# Shaping a minibinder for a DUF1398 protein

The target is a DUF1398 domain-containing protein: MDDHRQAVARACLSAAEGNTMTFPQIVGTLMREGFESYAVDFRRNAATYYLRDGDSIELPMHKVEAGLAEDFDAAAVQAAIQEAQQLLPGYTYAGFCEKVVSAGCAGYMVSFPGRRAVYFGRTAETHVEHFPR

The starting binder has 81 residues: MTAEEKFDEFAEKLRKEFDSESHFLYFKRQFKVIFEKFAKLKDSEKTRKEARESAEDFLVFFFPEIDDIVEEFMKIVFGNN

The two are predicted to dock like this:
């Protein structure tokens, strides 16, 4: 992956963790730069960004303090997502991550061509969040 | 009208483009963050370029065609200078 696209991925992750860009802005920026998807792994504490050609970069994320629950609570995951989408008072990306991990979310992937994010648990149970229409 | 009032009025016209109240509010609240960032900045070639790119990157998440929305956003942010 060229230096420019690596810098874009690093900037997007930094902006997410610093709460300086919203999720739509991050997705739009990544799309413009030729990315097709990214995945977050809360057990590895890593985010992986994928170009359309299959090349990728894996970046370290801040560690989530919450223990990963055994059961996947889809309603709690959905509630955390709505809180982030509405930018409710007190929302941070770190807080969102703590909530979804506490709800049994082991990770999520975002597909730009699929226009959706898939949140999954240790049982492979999922919550699919489509981009708003 | 203030730029903020023009923005709120324009955003309300887009409500019918969304399948639900929650989808519209998701859009409007986050679009307003971008508006507020650029509405307080000095009008310049650099600021106009940054505002356009930020709006474009945001709007492509929601809409297949964004040109008219981007142009109205630019008018509201900078047309009161």
């Amino acid at each position: 992956m060229d230096d420019h696209r690596q810098a874009v991925a690093r900037a997007c992750l930094s902006a997410a963790e610093g709460n300086t860009m919203t999720f739509p802005q991050i997705v739009g920026t990544l799309m413009r730069e030729g990315f097709e998807s990214y995945a977050v792994d809360f057990r590895r504490n890593a985010a992986t960004y994928y170009l359309r050609d299959g090349d990728s970069i894996e970046l370290p994320m801040h560690k989530v303090e919450a223990g990963l629950a055994e059961d996947f609570d889809a309603a709690a995951v959905q509630a955390a997502i709505q809180e982030a989408q509405q930018l409710l008072p007190g929302y941070t990306y770190a807080g969102f991550c703590e909530k979804v991990v506490s709800a049994g979310c082991a990770g999520y992937m975002v597909s730009f061509p699929g226009r959706r994010a898939v949140y999954f648990g240790r049982t492979a149970e999922t919550h699919v969040e489509h981009f708003p229409r | 009208m203030t730029a903020e009032e023009k923005f709120d009025e324009f955003a309300e016209k887009l409500r019918k483009e969304f399948d639900s109240e929650s989808h519209f509010l998701y859009f409007k609240r986050q679009f307003k963050v971008i508006f507020e960032k650029f509405a307080k900045l000095k009008d310049s070639e650099k600021t106009r370029k940054e505002a356009r790119e930020s709006a474009e990157d945001f709007l492509v998440f929601f809409f297949p065609e964004i040109d008219d929305i981007v142009e109205e956003f630019m008018k509201i942010v900078f047309g009161n200078n």

The site centres on a target helix running from F23 to R32. It is flanked by the target's Q85, Q86 and L87, and by R115 and the tail residues F131, P132 and R133. The binder covers this surface mainly with its second and third helices.

All structures and outcomes here are computed rather than measured, with binding predicted from a model's score for the interface. Each trial makes replacements in the parent, the best design so far, and is judged against it.

## Along the target helix

Problem: What happens when two binder side chains facing the target helix shrink, through I34V and D57S?

Solution: The design is superior by the score and becomes the parent. V34 still rests against target Q25. S57 gives up the aspartate's salt bridge to target R32, but hydrogen-bonds to both T29 and R32, while binder E53 and E56 also engage that arginine. A smaller residue may let the helices settle together, though neither replacement is tested alone.

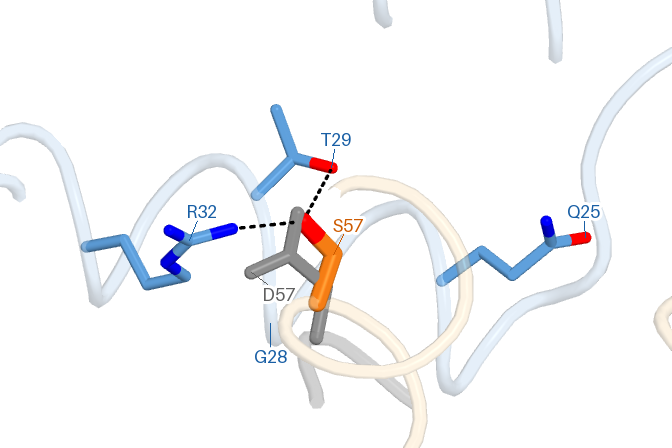
D57S is shown with the old side chain in gray, the new in orange, and target Q25, G28, T29 and R32 in blue. Here and below, any dashes link polar atoms that lie close in one sampled model; the text counts only contacts that most of the models share.

Problem: How does this parent respond to the larger side chains of E17W, V34H and S57E?

Solution: By the score, the result is inferior. W17 stays marginal, H34 still meets target Q25, and E57 hydrogen-bonds to target Q25 in place of R32. Binder F58 loses its own contact with Q25, so the added bulk may disturb the neighbouring packing.

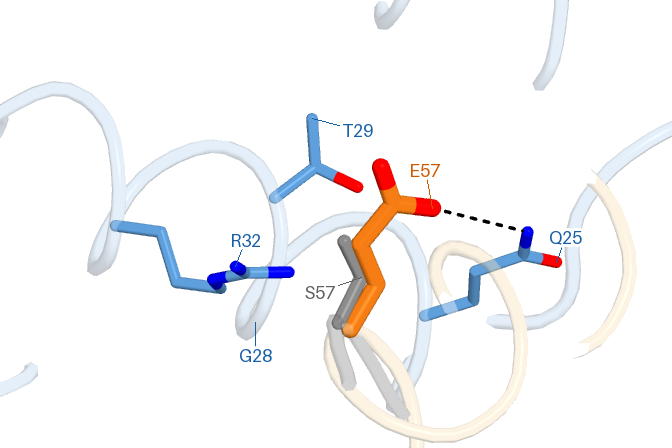
S57E is shown beside target Q25, G28, T29 and R32.

## Between the helix and the tail

Problem: What follows from combining H23D, S57G and F62Y?

Solution: This trial is far inferior by the score. In the parent, H23 holds the target's tail, S57 bonds to its helix, and F62 lies against its P24. The variant cannot be placed reliably on the target, so there are no new contacts to show which replacement matters.

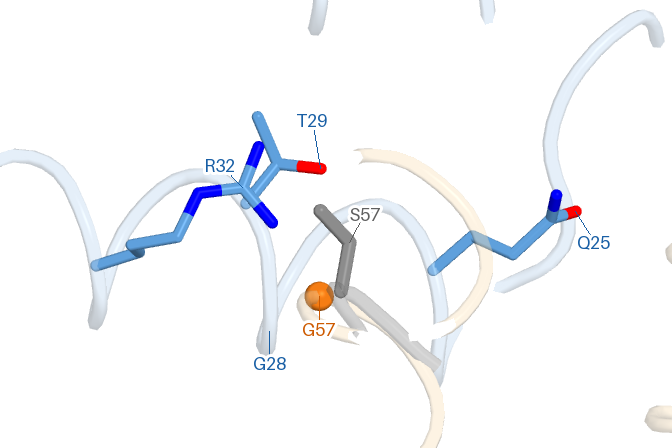
S57G appears with target Q25, G28, T29 and R32.

Problem: What do the branched side chains of E56I and F62V do?

Solution: The score is about level, and the parent stays. I56 keeps touching target R32 without the glutamate's salt bridge. V62 loses the contact with target P24, while binder F18 gains contacts with the tail. Neither that salt bridge nor the ring at 62 seems essential in this combination.

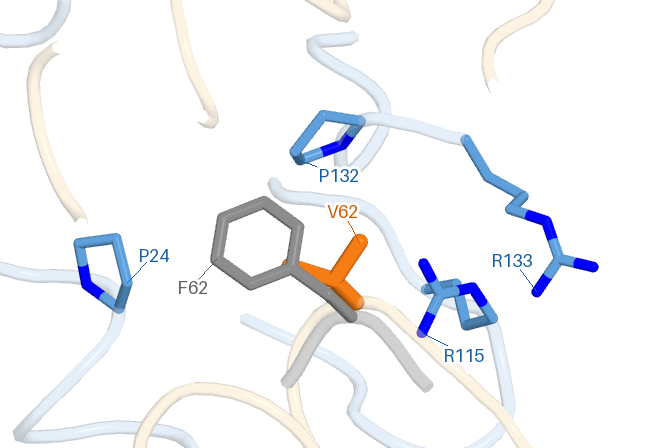
F62V is drawn with target P24, R115, P132 and R133.

Problem: Where do F61L, F62L and P64D take the design?

Solution: They leave it far inferior by the score, with no dependable binding arrangement predicted. The parent's F61 nestles among target F23, P24, V27, F131 and P132, whereas its P64 only grazes R133. Since position 62 can do without a ring, losing F61 is a plausible cause, although the other replacements may contribute.

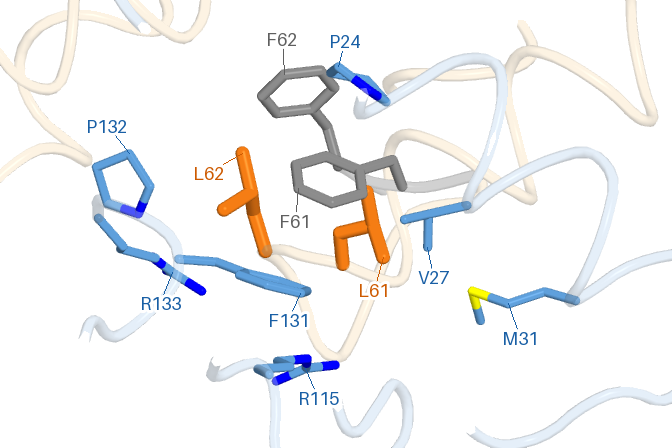
F61L and F62L are shown with target P24, V27, M31, R115 and F131 to R133.

Problem: How does trimming the binder's second helix with H23S and Y26V play out?

Solution: The score is essentially unchanged, and neither replacement is kept. S23 reproduces the histidine's contacts, including its hydrogen bond to the backbone of target R133. V26 retains target Q85 but no longer reaches P24 or P132. Both positions appear to have some freedom in size.

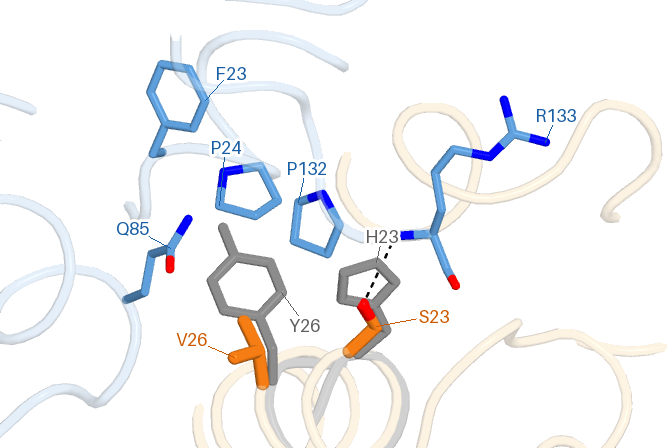
Y26V and H23S appear beside target F23, P24, Q85, P132 and R133.

Problem: What is the effect of E56N, F58L and F61V, all on the binder's third helix?

Solution: The variant proves far inferior by the score. N56 lets go of target R32, and L58 only brushes target P24, where phenylalanine covers both P24 and Q25. V61 keeps part of its hydrophobic patch but loses target F23 and P132. Thinner packing along this face probably explains the drop, with each replacement's share unknown.

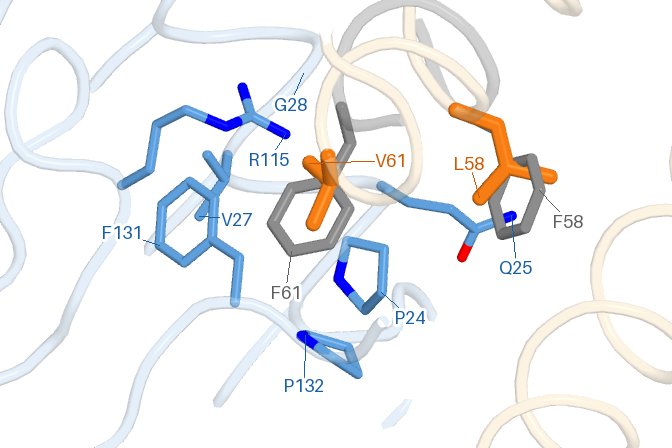
F61V and F58L are drawn with target residues including P24, Q25, V27, F131 and P132.

## Around target Q25 and Q85

Problem: How do Q30R and V34N fare together?

Solution: The pair is far inferior by the score. R30 preserves the glutamine's contacts with target P24, L87 and the Q85 backbone, but N34 scarcely reaches target Q25. Binder R29, V33 and S57 each lose an interaction too. A polar residue may suit position 34 poorly, or the long, charged arginine may unsettle its neighbours.

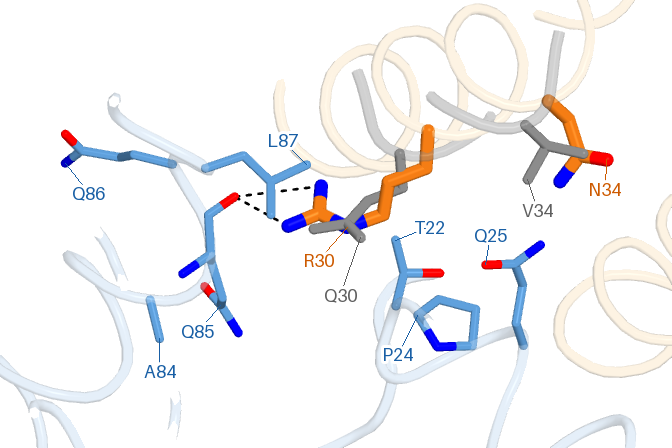
Q30R and V34N are shown with target T22, P24, Q25 and A84 to L87.

Problem: And what about Q30H paired with S57G?

Solution: The score hardly moves, so the parent is retained. H30 keeps the hydrogen bond to the target's Q85 backbone and adds packing against T22 and Q85. G57 has no side chain to bond with target T29 and R32. Both changes may be harmless, or a gain may cancel a loss.

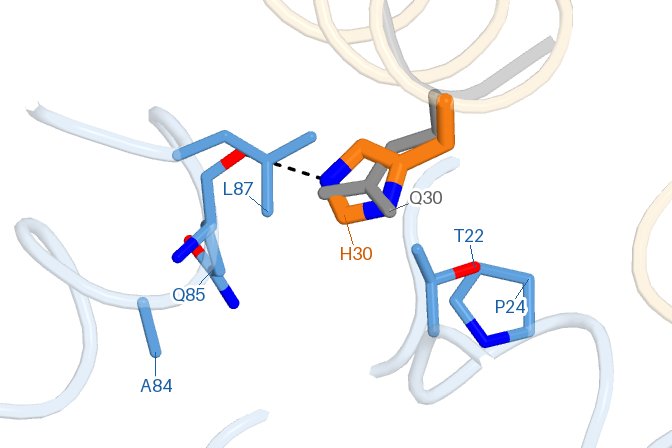
Q30H appears among target T22, P24, A84, Q85 and L87.

Problem: What comes of shortening three side chains with E17D, V34A and F58V?

Solution: By the score, this design is far inferior. D17 gains a backbone hydrogen bond to target R133, but neither A34 nor V58 keeps a stable contact with the target. Their predecessors together cover target P24 and Q25, and the new bond at the edge apparently cannot make up for that central packing.

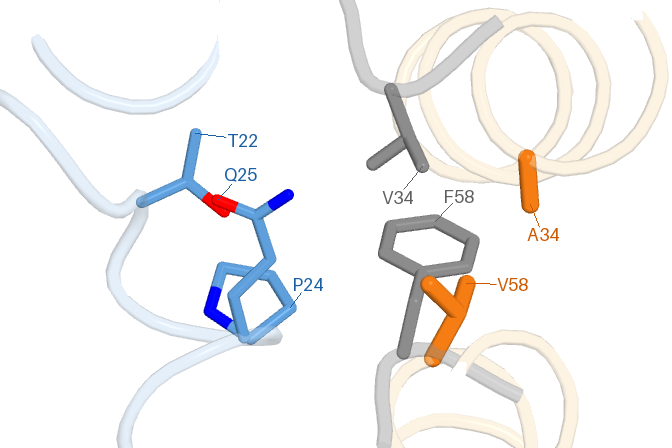
F58V and V34A are drawn with target T22, P24 and Q25.

## The rim and the supporting helices

Problem: How does the design change with H23D, S54A and E56L?

Solution: It is superior by the score, and all three replacements pass into the new parent. D23 keeps the histidine's tail contacts, and A54, like serine, only skims target Q25. L56 lies against target R32, whose salt bridge shifts from binder E56 to E53, while binder R29 gains a hydrogen bond to the target's Q85 backbone.

Aspartate may suit the nearby positive charge of target R133, and alanine and leucine both favor helices, but the credit cannot be divided. With H23D and S57G now each tolerated in other company, F62Y becomes the likeliest cause of their earlier joint setback.

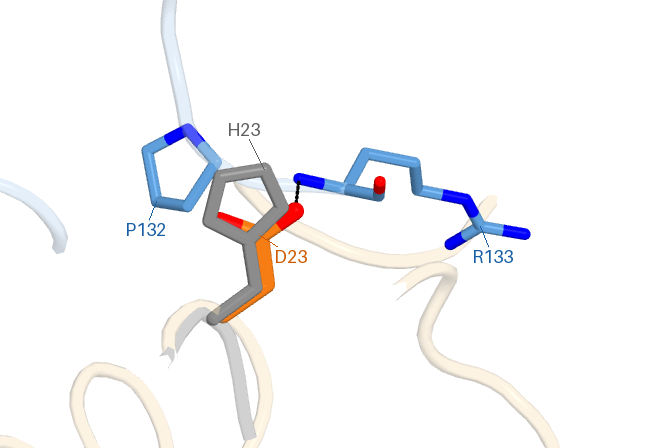
H23D is shown next to target P132 and R133.

Problem: What do F24A and L25E do to this parent?

Solution: They make it far inferior by the score. Neither binder position has a lasting target contact before or after, and the small shifts elsewhere do not explain the result. Removing two hydrophobic side chains might destabilize the fold that positions the second helix.

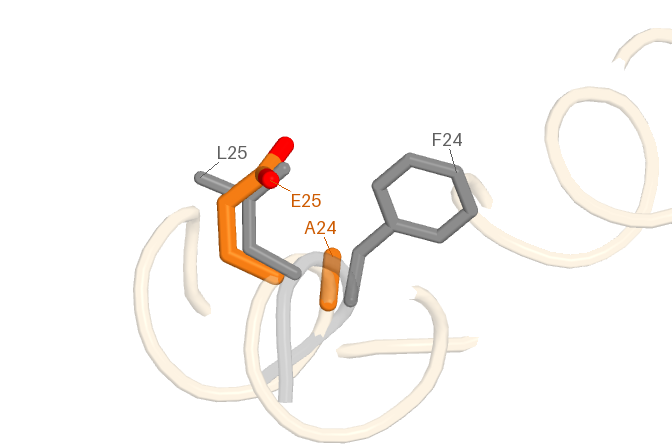
L25E and F24A are shown, with no target residue close enough to draw.

Problem: How does the combination of Q30V, L56Y and F62E perform?

Solution: The score marks it as far inferior, and its position on the target is uncertain. Valine cannot supply the side-chain hydrogen bond that binder Q30 makes to target Q85, and glutamate brings a charge to where F62 meets target P24. Either could be costly, as could the bulkier tyrosine near target R32.

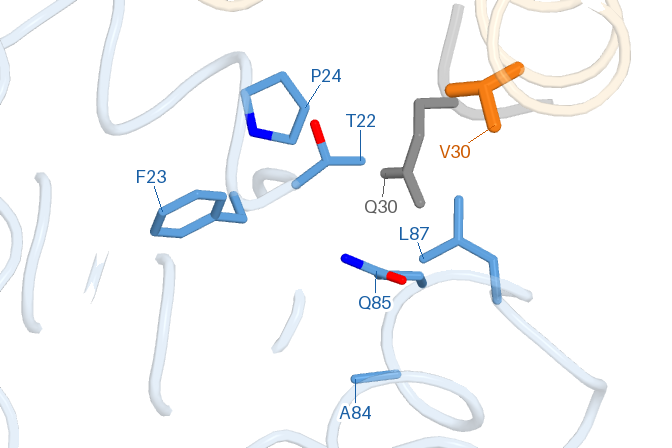
Q30V appears with target T22, F23, P24, A84, Q85 and L87.

Problem: What happens with K13R and I69Y, on the binder's first and fourth helices?

Solution: The outcome is far inferior by the score. Neither the old nor the new residues engage the target steadily, and no contact is lost, so the interface offers no explanation. Tyrosine might fit poorly within the binder, but that is conjecture.

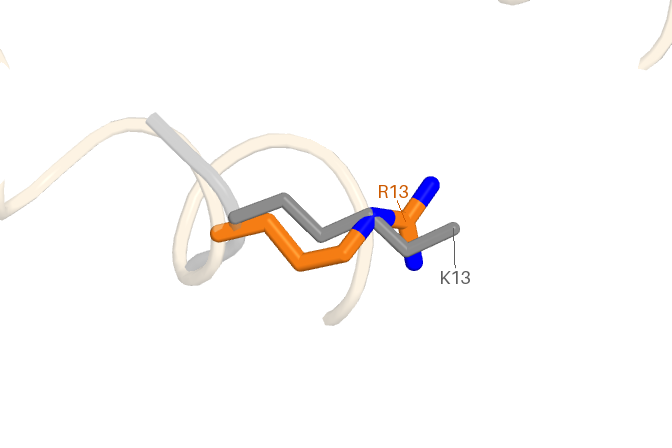
K13R is shown, with no target residue near enough to include.

## The hydrophobic patch and the target's arginines

Problem: What results from exchanging two rings for aliphatic side chains, with F61V and F63L?

Solution: This variant is inferior by the score. V61 again misses target F23 and P132, and L63 gives up the contact with target R133. Binder S57 also loses its bond to target T29, and binder F58 its contact with Q25. The backbone hydrogen bond from position 61 to target R115 survives, suggesting that this bond cannot stand in for the ring's packing.

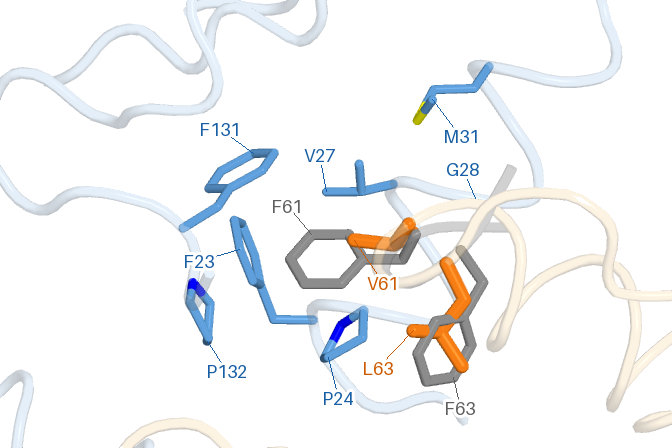
F61V and F63L are drawn with target residues including F23, P24, V27, F131 and P132.

Problem: How do E17R and L56Q compare with the parent?

Solution: They are about even by the score and are not carried forward. R17 loses the glutamate's faint contact with target R133. Q56 still lies along target R32 and adds a hydrogen bond to it, while binder E53 loses its salt bridge there. One polar interaction may simply replace the other.

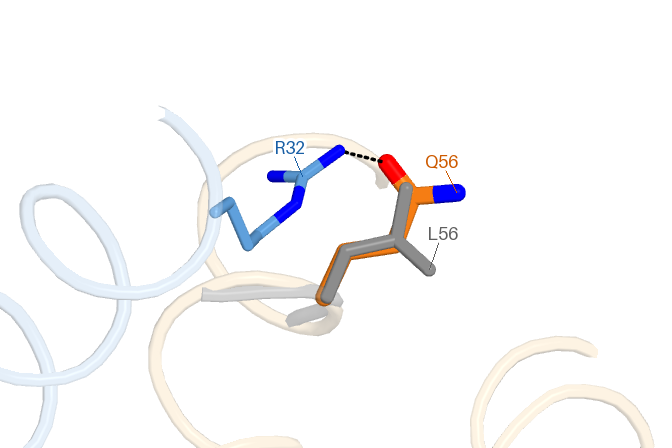
L56Q is shown beside target R32.

Problem: What do D23V and F62W bring to the region around the target's tail?

Solution: The design comes out far inferior by the score. V23 still touches target P132 and R133, but lacks the hydrogen bond to the R133 backbone that histidine, serine and aspartate all make. W62 adds contact with target P132 while losing its own backbone bond to R133, and binder Y26 slips off target P24. Lost hydrogen bonds and crowding by the larger ring are both plausible causes.

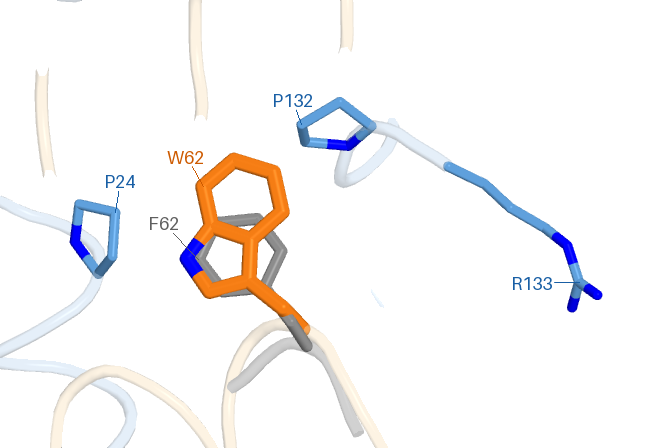
F62W appears with target P24, P132 and R133.

## What this target wants

The best design carries H23D, I34V, S54A, E56L and D57S. It is far superior to the start by the score, and its interface is predicted with confidence.

Its sequence is: MTAEEKFDEFAEKLRKEFDSESDFLYFKRQFKVVFEKFAKLKDSEKTRKEAREAALSFLVFFFPEIDDIVEEFMKIVFGNN

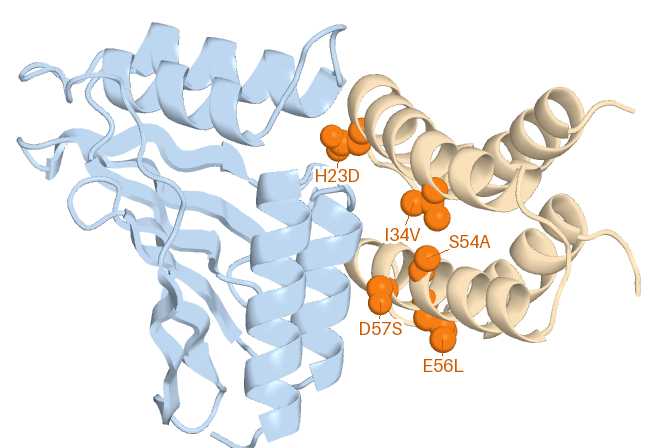
The final complex shows the target in pale blue and the binder in pale orange, with side chains that differ from the start as orange spheres.

The predictions favor a hydrophobic centre, with binder F61 filling the patch between the target's helix and tail, F58 covering target P24 and Q25, and V34 resting on Q25. Every trial that shrinks F58 or F61 is inferior, although each includes other replacements. Binder position 62 accepts phenylalanine or valine, while designs with tyrosine, tryptophan, glutamate or leucine there fare poorly, again alongside other changes.

Around that centre, the predictions favor side chains that hydrogen-bond to the target's backbone: aspartate, histidine or serine at binder position 23 for target R133, and glutamine or histidine at 30 for target Q85. A small residue such as serine suits binder position 57, and 56 accepts several side chains that can lie along target R32.

The changes to avoid, on this computed evidence, are those that thin the central packing or remove those hydrogen bonds. Binder F24, L25 and I69 also deserve caution, since predicted binding can fall sharply even when the replaced residues make no stable contact with the target.